# Side-chain swaps in a minibinder against a bacterial CoA-binding domain protein

The starting design was an 89-residue minibinder modelled against a bacterial CoA-binding domain-containing protein. Nothing was measured: all structures and outcomes came from computational prediction.

Target: MTEKPIDILKKVRSIAIVGISKNVEKDSYAVMQFLLENGYDVFPVNPNYKNELILGRKCSAYLNDIDENIDMVDIFRKKNLYTT

Starting design: MKKRYELIDVEIVEISFEELKELIRELFPDTADDVIDFAKKNKDKVLNPDNPEPKVLLLTDPDENIKILLLPSEGGKPRAIIFRYREIN

Predicted complex (target, then binder):
Amino acid sequence: MTEKPIDILKKVRSIAIVGISKNVEKDSYAVMQFLLENGYDVFPVNPNYKNELILGRKCSAYLNDIDENIDMVDIFRKKNLYTT
Amino acid sequence: MKKRYELIDVEIVEISFEELKELIRELFPDTADDVIDFAKKNKDKVLNPDNPEPKVLLLTDPDENIKILLLPSEGGKPRAIIFRYREIN
Repeated sequence: MTEKPIDILKKVRSIAIVGISKNVEKDSYAVMQFLLENGYDVFPVNPNYKNELILGRKCSAYLNDIDENIDMVDIFRKKNLYTT
Repeated sequence: MKKRYELIDVEIVEISFEELKELIRELFPDTADDVIDFAKKNKDKVLNPDNPEPKVLLLTDPDENIKILLLPSEGGKPRAIIFRYREIN
């Protein structure tokens, strides 16, 4: 029996969010807030917000600056600048 | 009011580590080197389902309404589960 994605995801405790936004209307912000509310250890990552607090968590510039174990990386693509 | 989404399509593909790197570079050109370095350091954990502490990559393209979940799979080949969705709110 193949392990279901949900069973793998249940093992995750620490999550880095790359491309996190401070804009409360962005999906990345809503995702970070939801994960924190559900007890995950969330590490925001965005060079634009280095050392700033996002939802009470200090933001790293790069994923590889985080010296903690990370189980999952959630990576958000920047909005396409050529779209109107 | 919370956003609602409709799942339009799910595709499951096997990809190589080289294909994974190309995908990351294409989707996230600004952060690709950072993410690829993480994936290389954790290659065994990202690609090996027998590892007791598997690493999960979730790639999100909000402009195309795509999420790609990368899971370890049996036999050392990663699987990419591609979700295409649309907002209905």

The binder's second strand paired with the target's backbone from Asp71 to Arg77, through binder residues Val56, Leu58 and Thr60. Alongside it, the second helix laid Val35 and Phe38 on a hydrophobic patch formed by the target's Leu63, Ile70, Val73 and Ile75. All swaps were in the binder.

## Y5H+L27I+D37N

Tyr5 hydrogen-bonded to target Asp27, the Leu27 backbone bonded to target Arg77, and Asp37 grazed target Asn64. The combination was a large loss for predicted binding. No reliable complex emerged, and the contacts did not single out a cause.

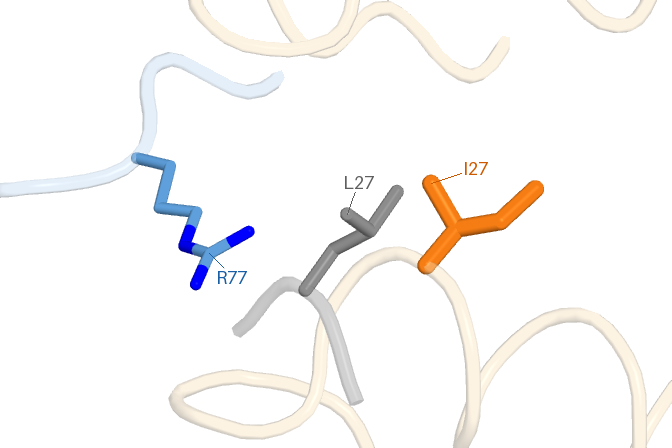
L27I near target Arg77, with the old side chain gray, the new one orange and the target blue. These views use one predicted model apiece and draw its polar contacts as dashes; the text counts only contacts that most of the models share.

## K41H+D63P+L69R

Lys41 brushed target Asn64, Asp63 rested on target Lys79, and Leu69 had no steady partner. Predicted affinity fell sharply, and the binder's placement became uncertain. Proline may have strained the loop, or arginine may have suited a hydrophobic strand position poorly.

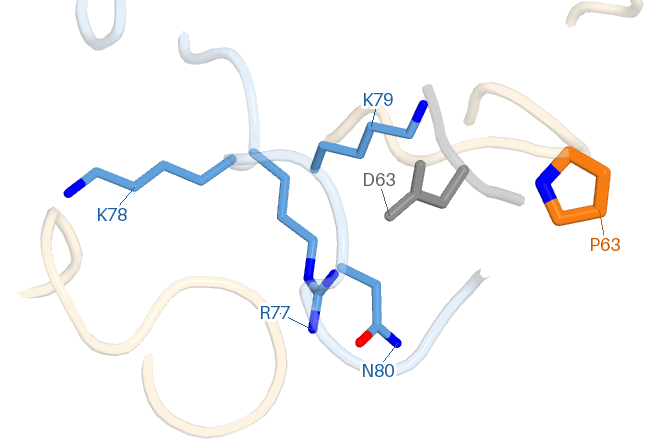
D63P, overlaid on the earlier pose, with target Arg77 to Asn80.

## K3L+F28I+K41A+L58N

Lys3 formed a salt bridge with target Asp27, and Lys41 lay near target Asn64. Phe28 covered the target's Ile75 to Arg77, while Leu58 packed on its Met72 and Asp74. According to the prediction, the variant held the target far less well. It had no convincing pose, possibly because asparagine, a poor strand former, weakened the central pairing.

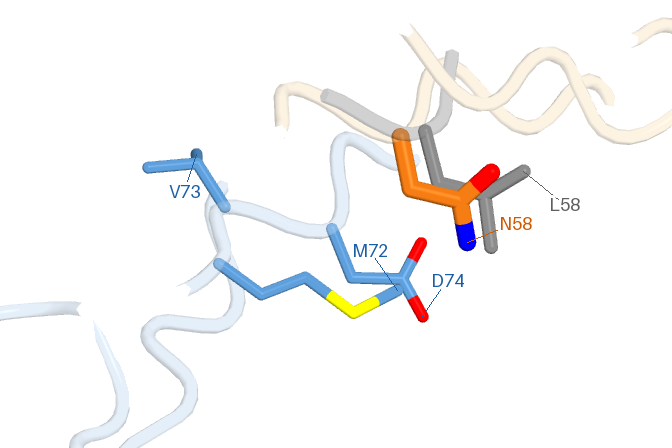
L58N with target Met72, Val73 and Asp74.

## F28M+D30E+D34M

Phe28 lay against the target's Ile75 to Arg77, and Asp30 paired with target Lys78. Asp34 packed on the target's Tyr62 and Leu63 and hydrogen-bonded to its Leu63 and Asn64. Modelled binding suffered heavily, with no dependable pose. D34M was a plausible cause, since methionine cannot reproduce aspartate's hydrogen bonds.

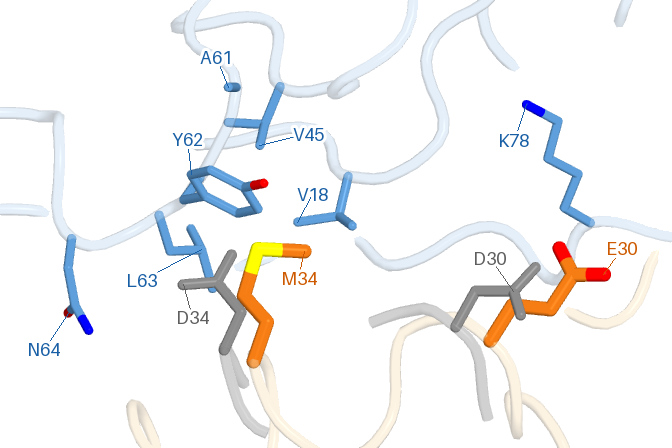
D34M and D30E with target residues including Tyr62, Leu63, Asn64 and Lys78.

## T31S+L47T+D50G

Thr31 packed on target Val18, whereas Leu47 and Asp50 made no steady contact. Predicted affinity rose, and all three swaps were carried forward. Ser31 only skimmed Val18, and binder Asp30 stopped packing on target Lys78, so the contacts did not explain the gain.

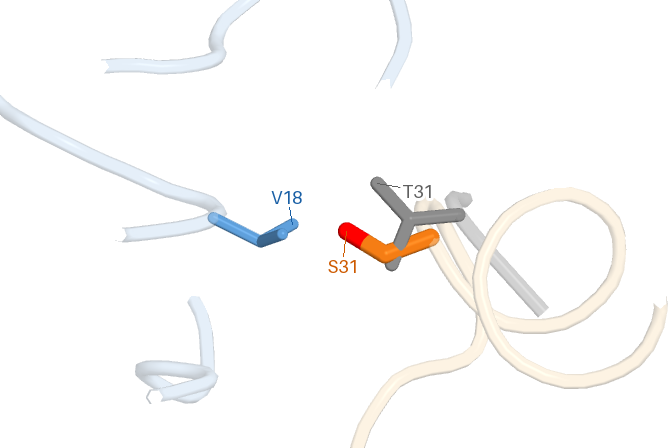
T31S beside target Val18.

## F28I+D34H+E53Q

Phe28 covered the target's Ile75 to Arg77, Asp34 bonded to its Leu63 and Asn64, and Glu53 had no lasting partner. The model made this variant much worse at holding the target than the best design so far. It could not be placed reliably. Histidine may have been too bulky at 34, or branched isoleucine a poor fit at 28.

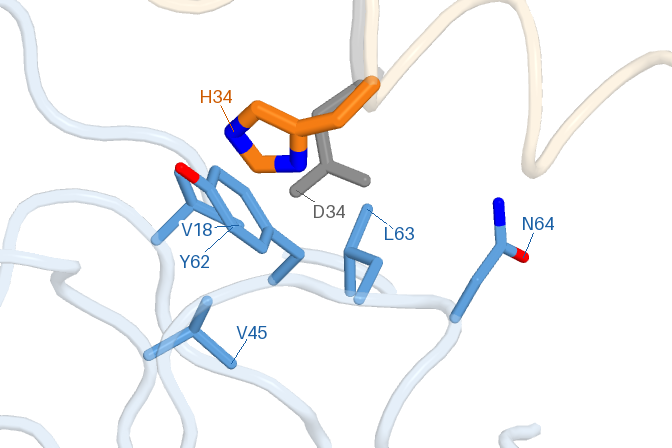
D34H with target Val18, Val45, Tyr62, Leu63 and Asn64.

## D30E+K40E

Asp30 formed a salt bridge with target Lys78, and Lys40 had no steady target contact. The pair was a gain for predicted binding and was kept. Glu30 packed on Lys78 in place of the salt bridge, and binder Asp37 gained a hydrogen bond to target Asn64. The helix may have seated better, though neither swap could be credited alone.

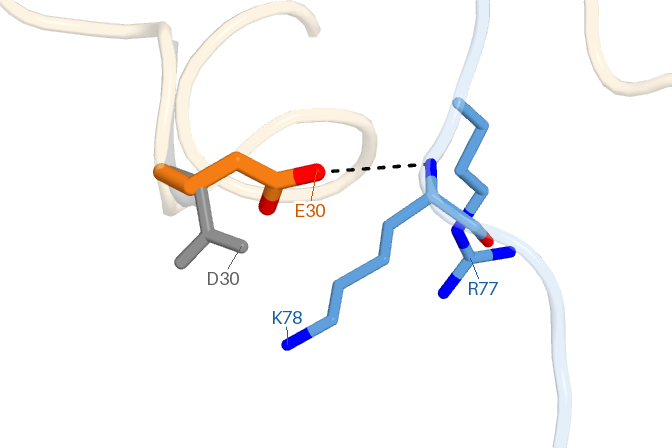
D30E near target Arg77 and Lys78.

## L58E+D61E+D63E

Leu58 packed on the target's Met72 and Asp74, Asp61 paired with its Arg77, and Asp63 bonded to the backbone of its Asn80. Computed affinity dropped steeply, leaving no credible pose. Glu58 would have put a negative charge beside target Asp74 and removed hydrophobic cover from Met72, a likely penalty.

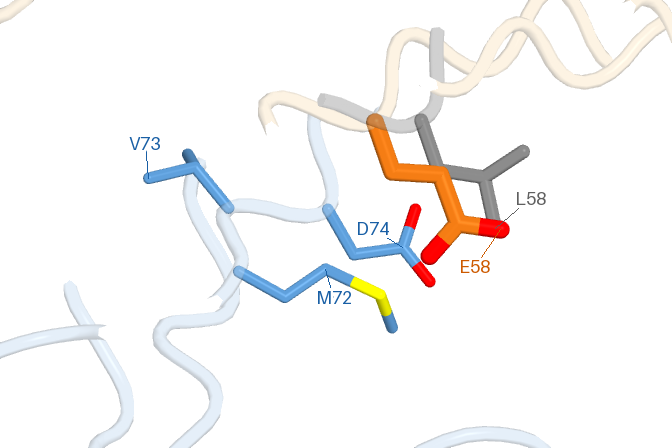
L58E with target Met72, Val73 and Asp74.

## K3E+D61Q+E64V

Lys3 now only grazed target Asp27, Asp61 formed a salt bridge with target Arg77, and Glu64 had no steady partner. The prediction showed a far weaker hold on the target, with no trustworthy complex. Repulsion between Glu3 and target Asp27 may have contributed, but the cause remained unresolved.

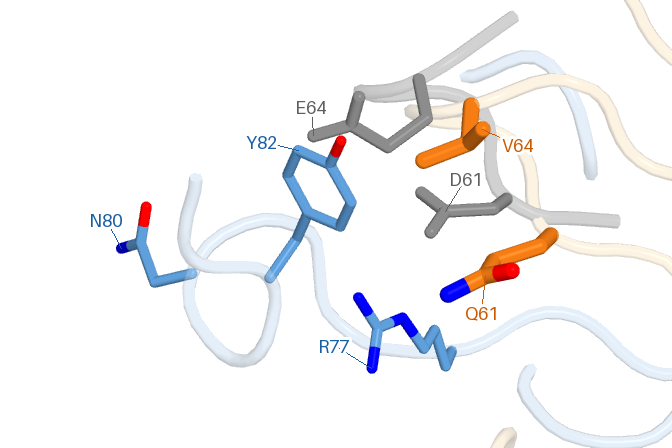
D61Q and E64V with target Arg77, Asn80 and Tyr82.

## A39V+T60R+D61L+K67L

Thr60 paired with the backbone of the target's Ile75 and Arg77 and packed on its Phe76. Asp61 held the salt bridge to Arg77, while Ala39 and Lys67 lacked steady contacts. This set benefited modelled binding and became the best design so far.

Arg60 formed a salt bridge with target Asp74 and kept the backbone bond to Ile75, though not to Arg77. Leu61 only brushed target Arg77, and Leu67 grazed target Met72. Binder Leu69 and Phe83 gained packing on target Pro5 as Leu71 lost it. The new charge pair may have outweighed the old one, although no swap was tested alone.

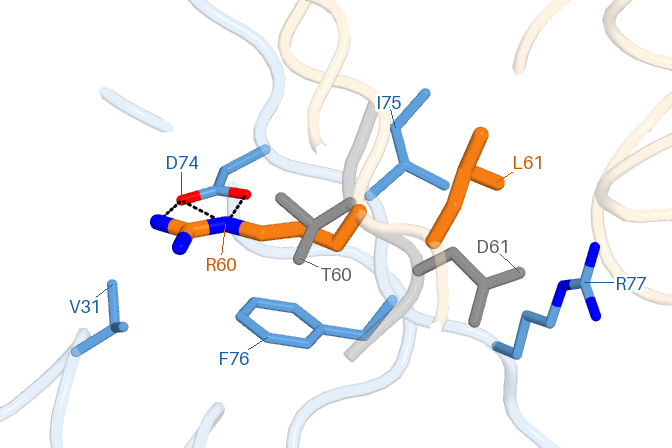
T60R and D61L with target Val31 and Asp74 to Arg77.

## L57N+E74R+I81M

Leu57 packed on target Val73, Glu74 bonded to the backbone of target Met1, and Ile81 rested on target Pro5. Expected affinity went down markedly, and no reliable pose was found. A polar asparagine against Val73 probably fitted badly, echoing the variants with polar residues at neighboring position 58.

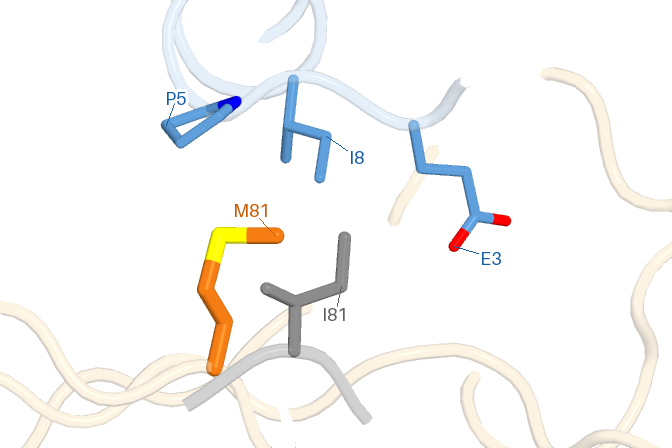
I81M with target Glu3, Pro5 and Ile8.

## V35I+F38L+K41Q

Val35 packed on target Ile75, Phe38 spanned the target's Leu63, Ile70 and Val73, and Lys41 grazed its Asn64. The variant was predicted to grip the target much less well, and its position was uncertain. Both hydrophobic swaps were conservative, but leucine may have underfilled the aromatic ring's space while isoleucine crowded Ile75.

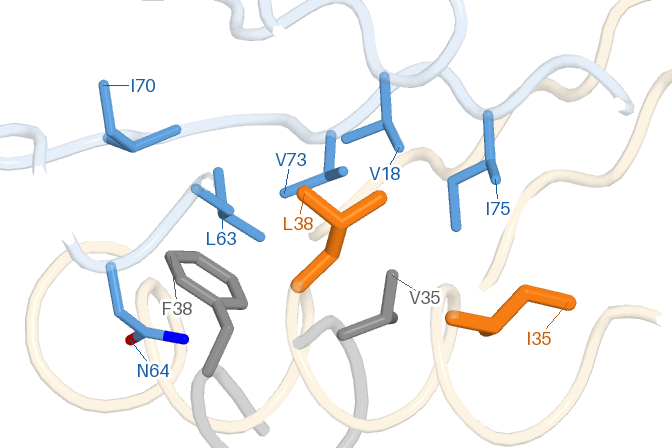
F38L and V35I, overlaid on the earlier pose, with target residues including Leu63, Ile70, Val73 and Ile75.

## E14D+F28M+D44E

Phe28 packed on the target's Ile75, Phe76 and Arg77, while Glu14 and Asp44 had no steady partners. The swaps were a gain for computed binding and were carried forward.

Met28 kept contact with Ile75 and Arg77, and binder Glu30 gained a salt bridge to Arg77. Backbone bonding to target Asn64 passed from binder Asp34 to Asp37. Flexible methionine may have let the region resettle. With F28M and D30E both now accommodated, D34M looked the likeliest problem in F28M+D30E+D34M.

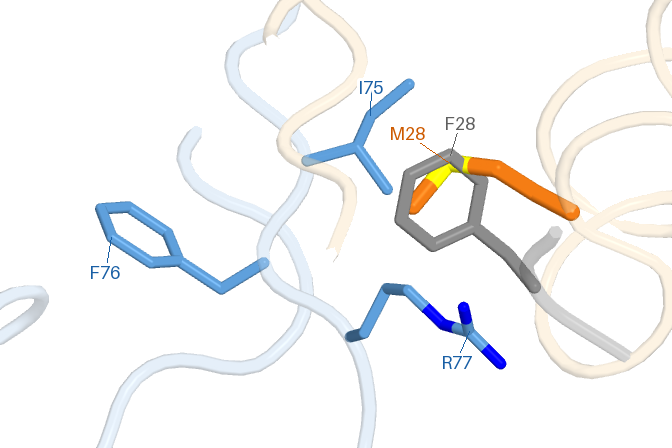
F28M with target Ile75, Phe76 and Arg77.

## N42G+L61I

Asn42 lightly touched target Asn69, as Leu61 did target Arg77. Predicted affinity declined sharply. Neither new residue kept a steady contact, binder Pro62 left Arg77, and binder Asp37 lost its bond to target Asn64. Glycine may have loosened the helix, or isoleucine's branching may have displaced the adjoining loop.

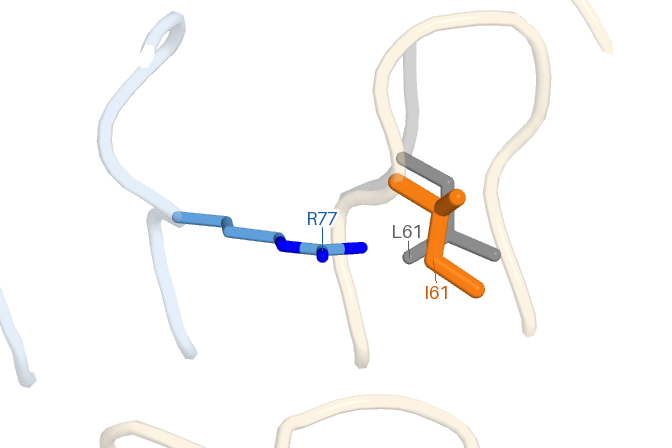
L61I near target Arg77.

## L27I+V46I+L71I

Leu27 and Val46 had no steady contacts at this stage, and Leu71 skimmed the target's Thr2 and Glu3. By the prediction, the binder became much worse at holding the target. Ile27 packed on target Arg77 and Ile71 on target Pro5, but binder Glu30 lost its salt bridge to Arg77 and binder Lys45 its bond to target Asn69. The added packing apparently did not compensate.

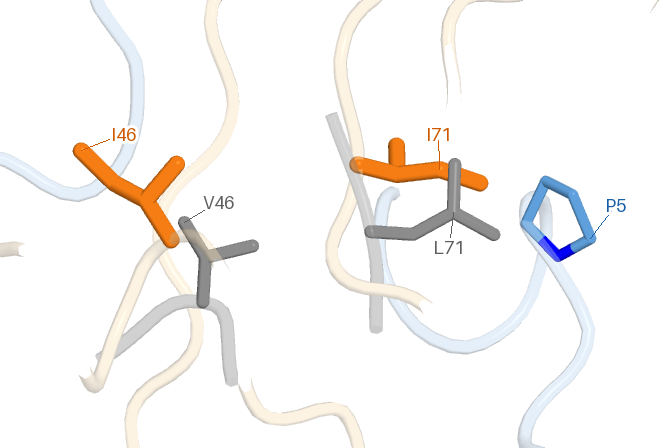
L71I and V46I with target Pro5, the earlier binder overlaid on the new pose.

## D37S+N65L+P78V

The Asp37 backbone bonded to target Asn64, while Asn65 and Pro78 had no steady partners. The set made little difference to predicted binding and was not kept. Ser37 preserved the bond, as might be expected for a main-chain interaction. Binder Glu53 gained a bond to target Asn69 but approached the like-charged target Asp71, so small gains and costs may have cancelled.

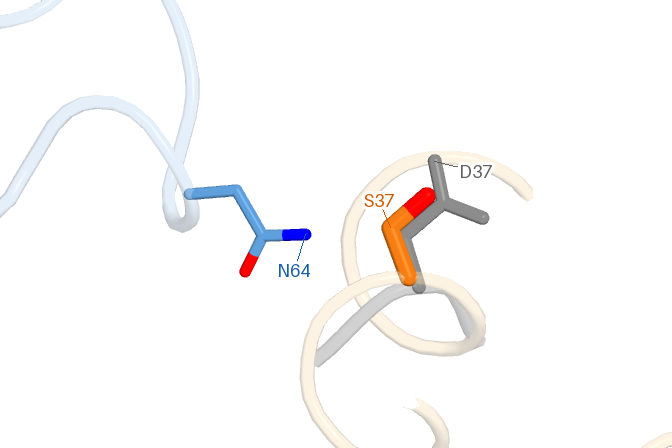
D37S beside target Asn64.

## L27I+D37S+E64S

Leu27 and Glu64 lacked steady contacts, and Asp37 made its backbone bond to target Asn64. Modelled affinity fell a long way. Ser37 only grazed Asn64, and Ile27 again packed on target Arg77, while binder Met28 and Glu30 lost their contacts with it. This repetition suggested that isoleucine at 27 disturbed the arrangement around the arginine.

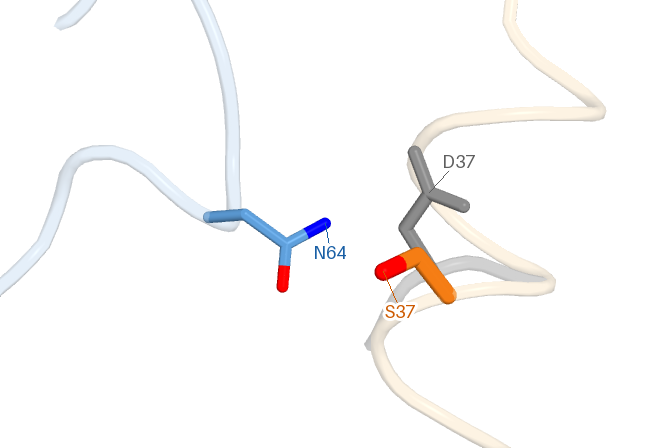
D37S with target Asn64.

## D34E+P62F

Asp34 packed on the target's Tyr62 and Leu63 and bonded to the Leu63 backbone, while Pro62 rested on target Arg77. The prediction indicated a far poorer hold, with no dependable pose. Glutamate kept the charge but may have been too long for the site, although losing proline's rigidity could also have mattered.

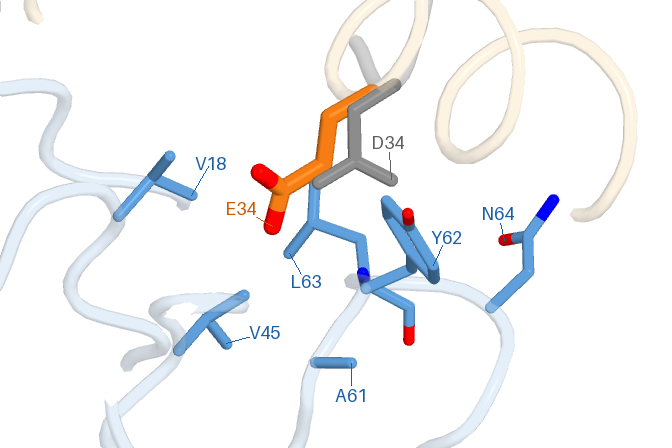
D34E, overlaid on the earlier pose, with target residues including Tyr62, Leu63 and Asn64.

## D37S+L71I+P78V

Asp37 bonded to target Asn64, Leu71 grazed the target's Thr2 and Glu3, and Pro78 had no steady partner. The result was a large loss for predicted binding. Ser37 added a bond to Asn64, but the pose shifted. Binder Met28 and Glu30 left target Arg77, and binder Val35 left target Ile75. Because D37S and P78V had been tolerated alongside N65L, L71I was the likeliest cause, perhaps through altered packing within the binder.

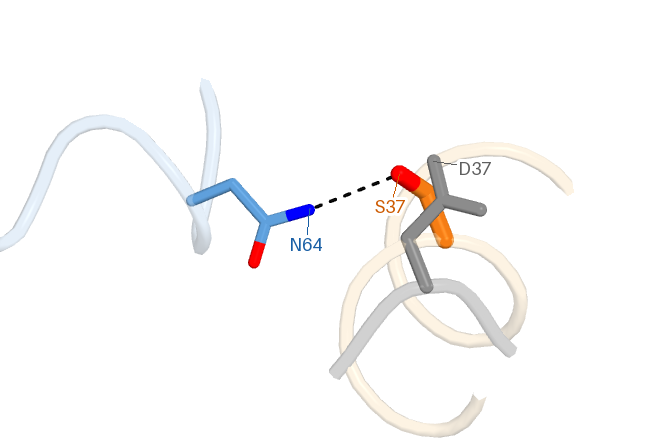
D37S near target Asn64.

## The final design

The best design overall combined T31S+L47T+D50G, D30E+K40E, A39V+T60R+D61L+K67L and E14D+F28M+D44E. Its predicted binding was far better than that of the start, and its interface was modelled with confidence.

Final design: MKKRYELIDVEIVDISFEELKELIRELMPESADDVIDFVEKNKEKVTNPGNPEPKVLLLRLPDENILILLLPSEGGKPRAIIFRYREIN

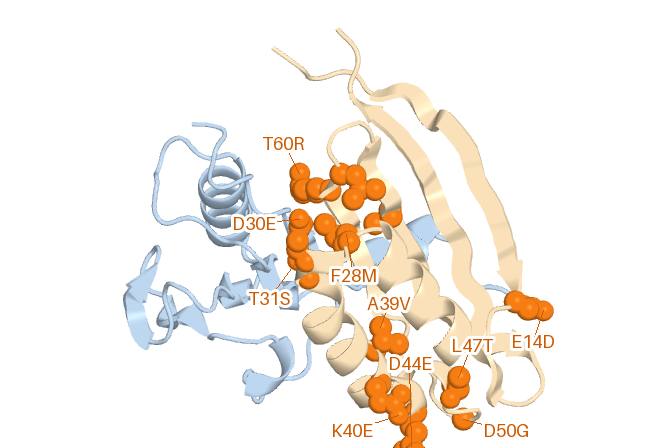
The final complex, with the target pale blue, the binder pale orange and the side chains that differ from the start as orange spheres.

## What the target wants from a binder

The predictions favored a binder strand paired with the target's Asp71, Val73 and Ile75, carrying hydrophobic side chains at 56 to 59 and arginine at 60 opposite target Asp74. Beside it, they favored Val35 and aromatic Phe38 on the hydrophobic patch, with the short Asp34 at the backbone of target Leu63. Target Arg77 was best served by flexible Met28, acidic Glu30 and Pro62. At the margins, binder Lys45 and Lys55 bonded to target Asn69, and Leu69 and Phe83 covered target Pro5.

The predictions disfavored variants with polar residues at 57 or 58, longer or bulkier residues at 34, replacements for Lys41, or isoleucine at 27, 28, 61 or 71. Every variant combined several swaps, so these preferences remained inferences.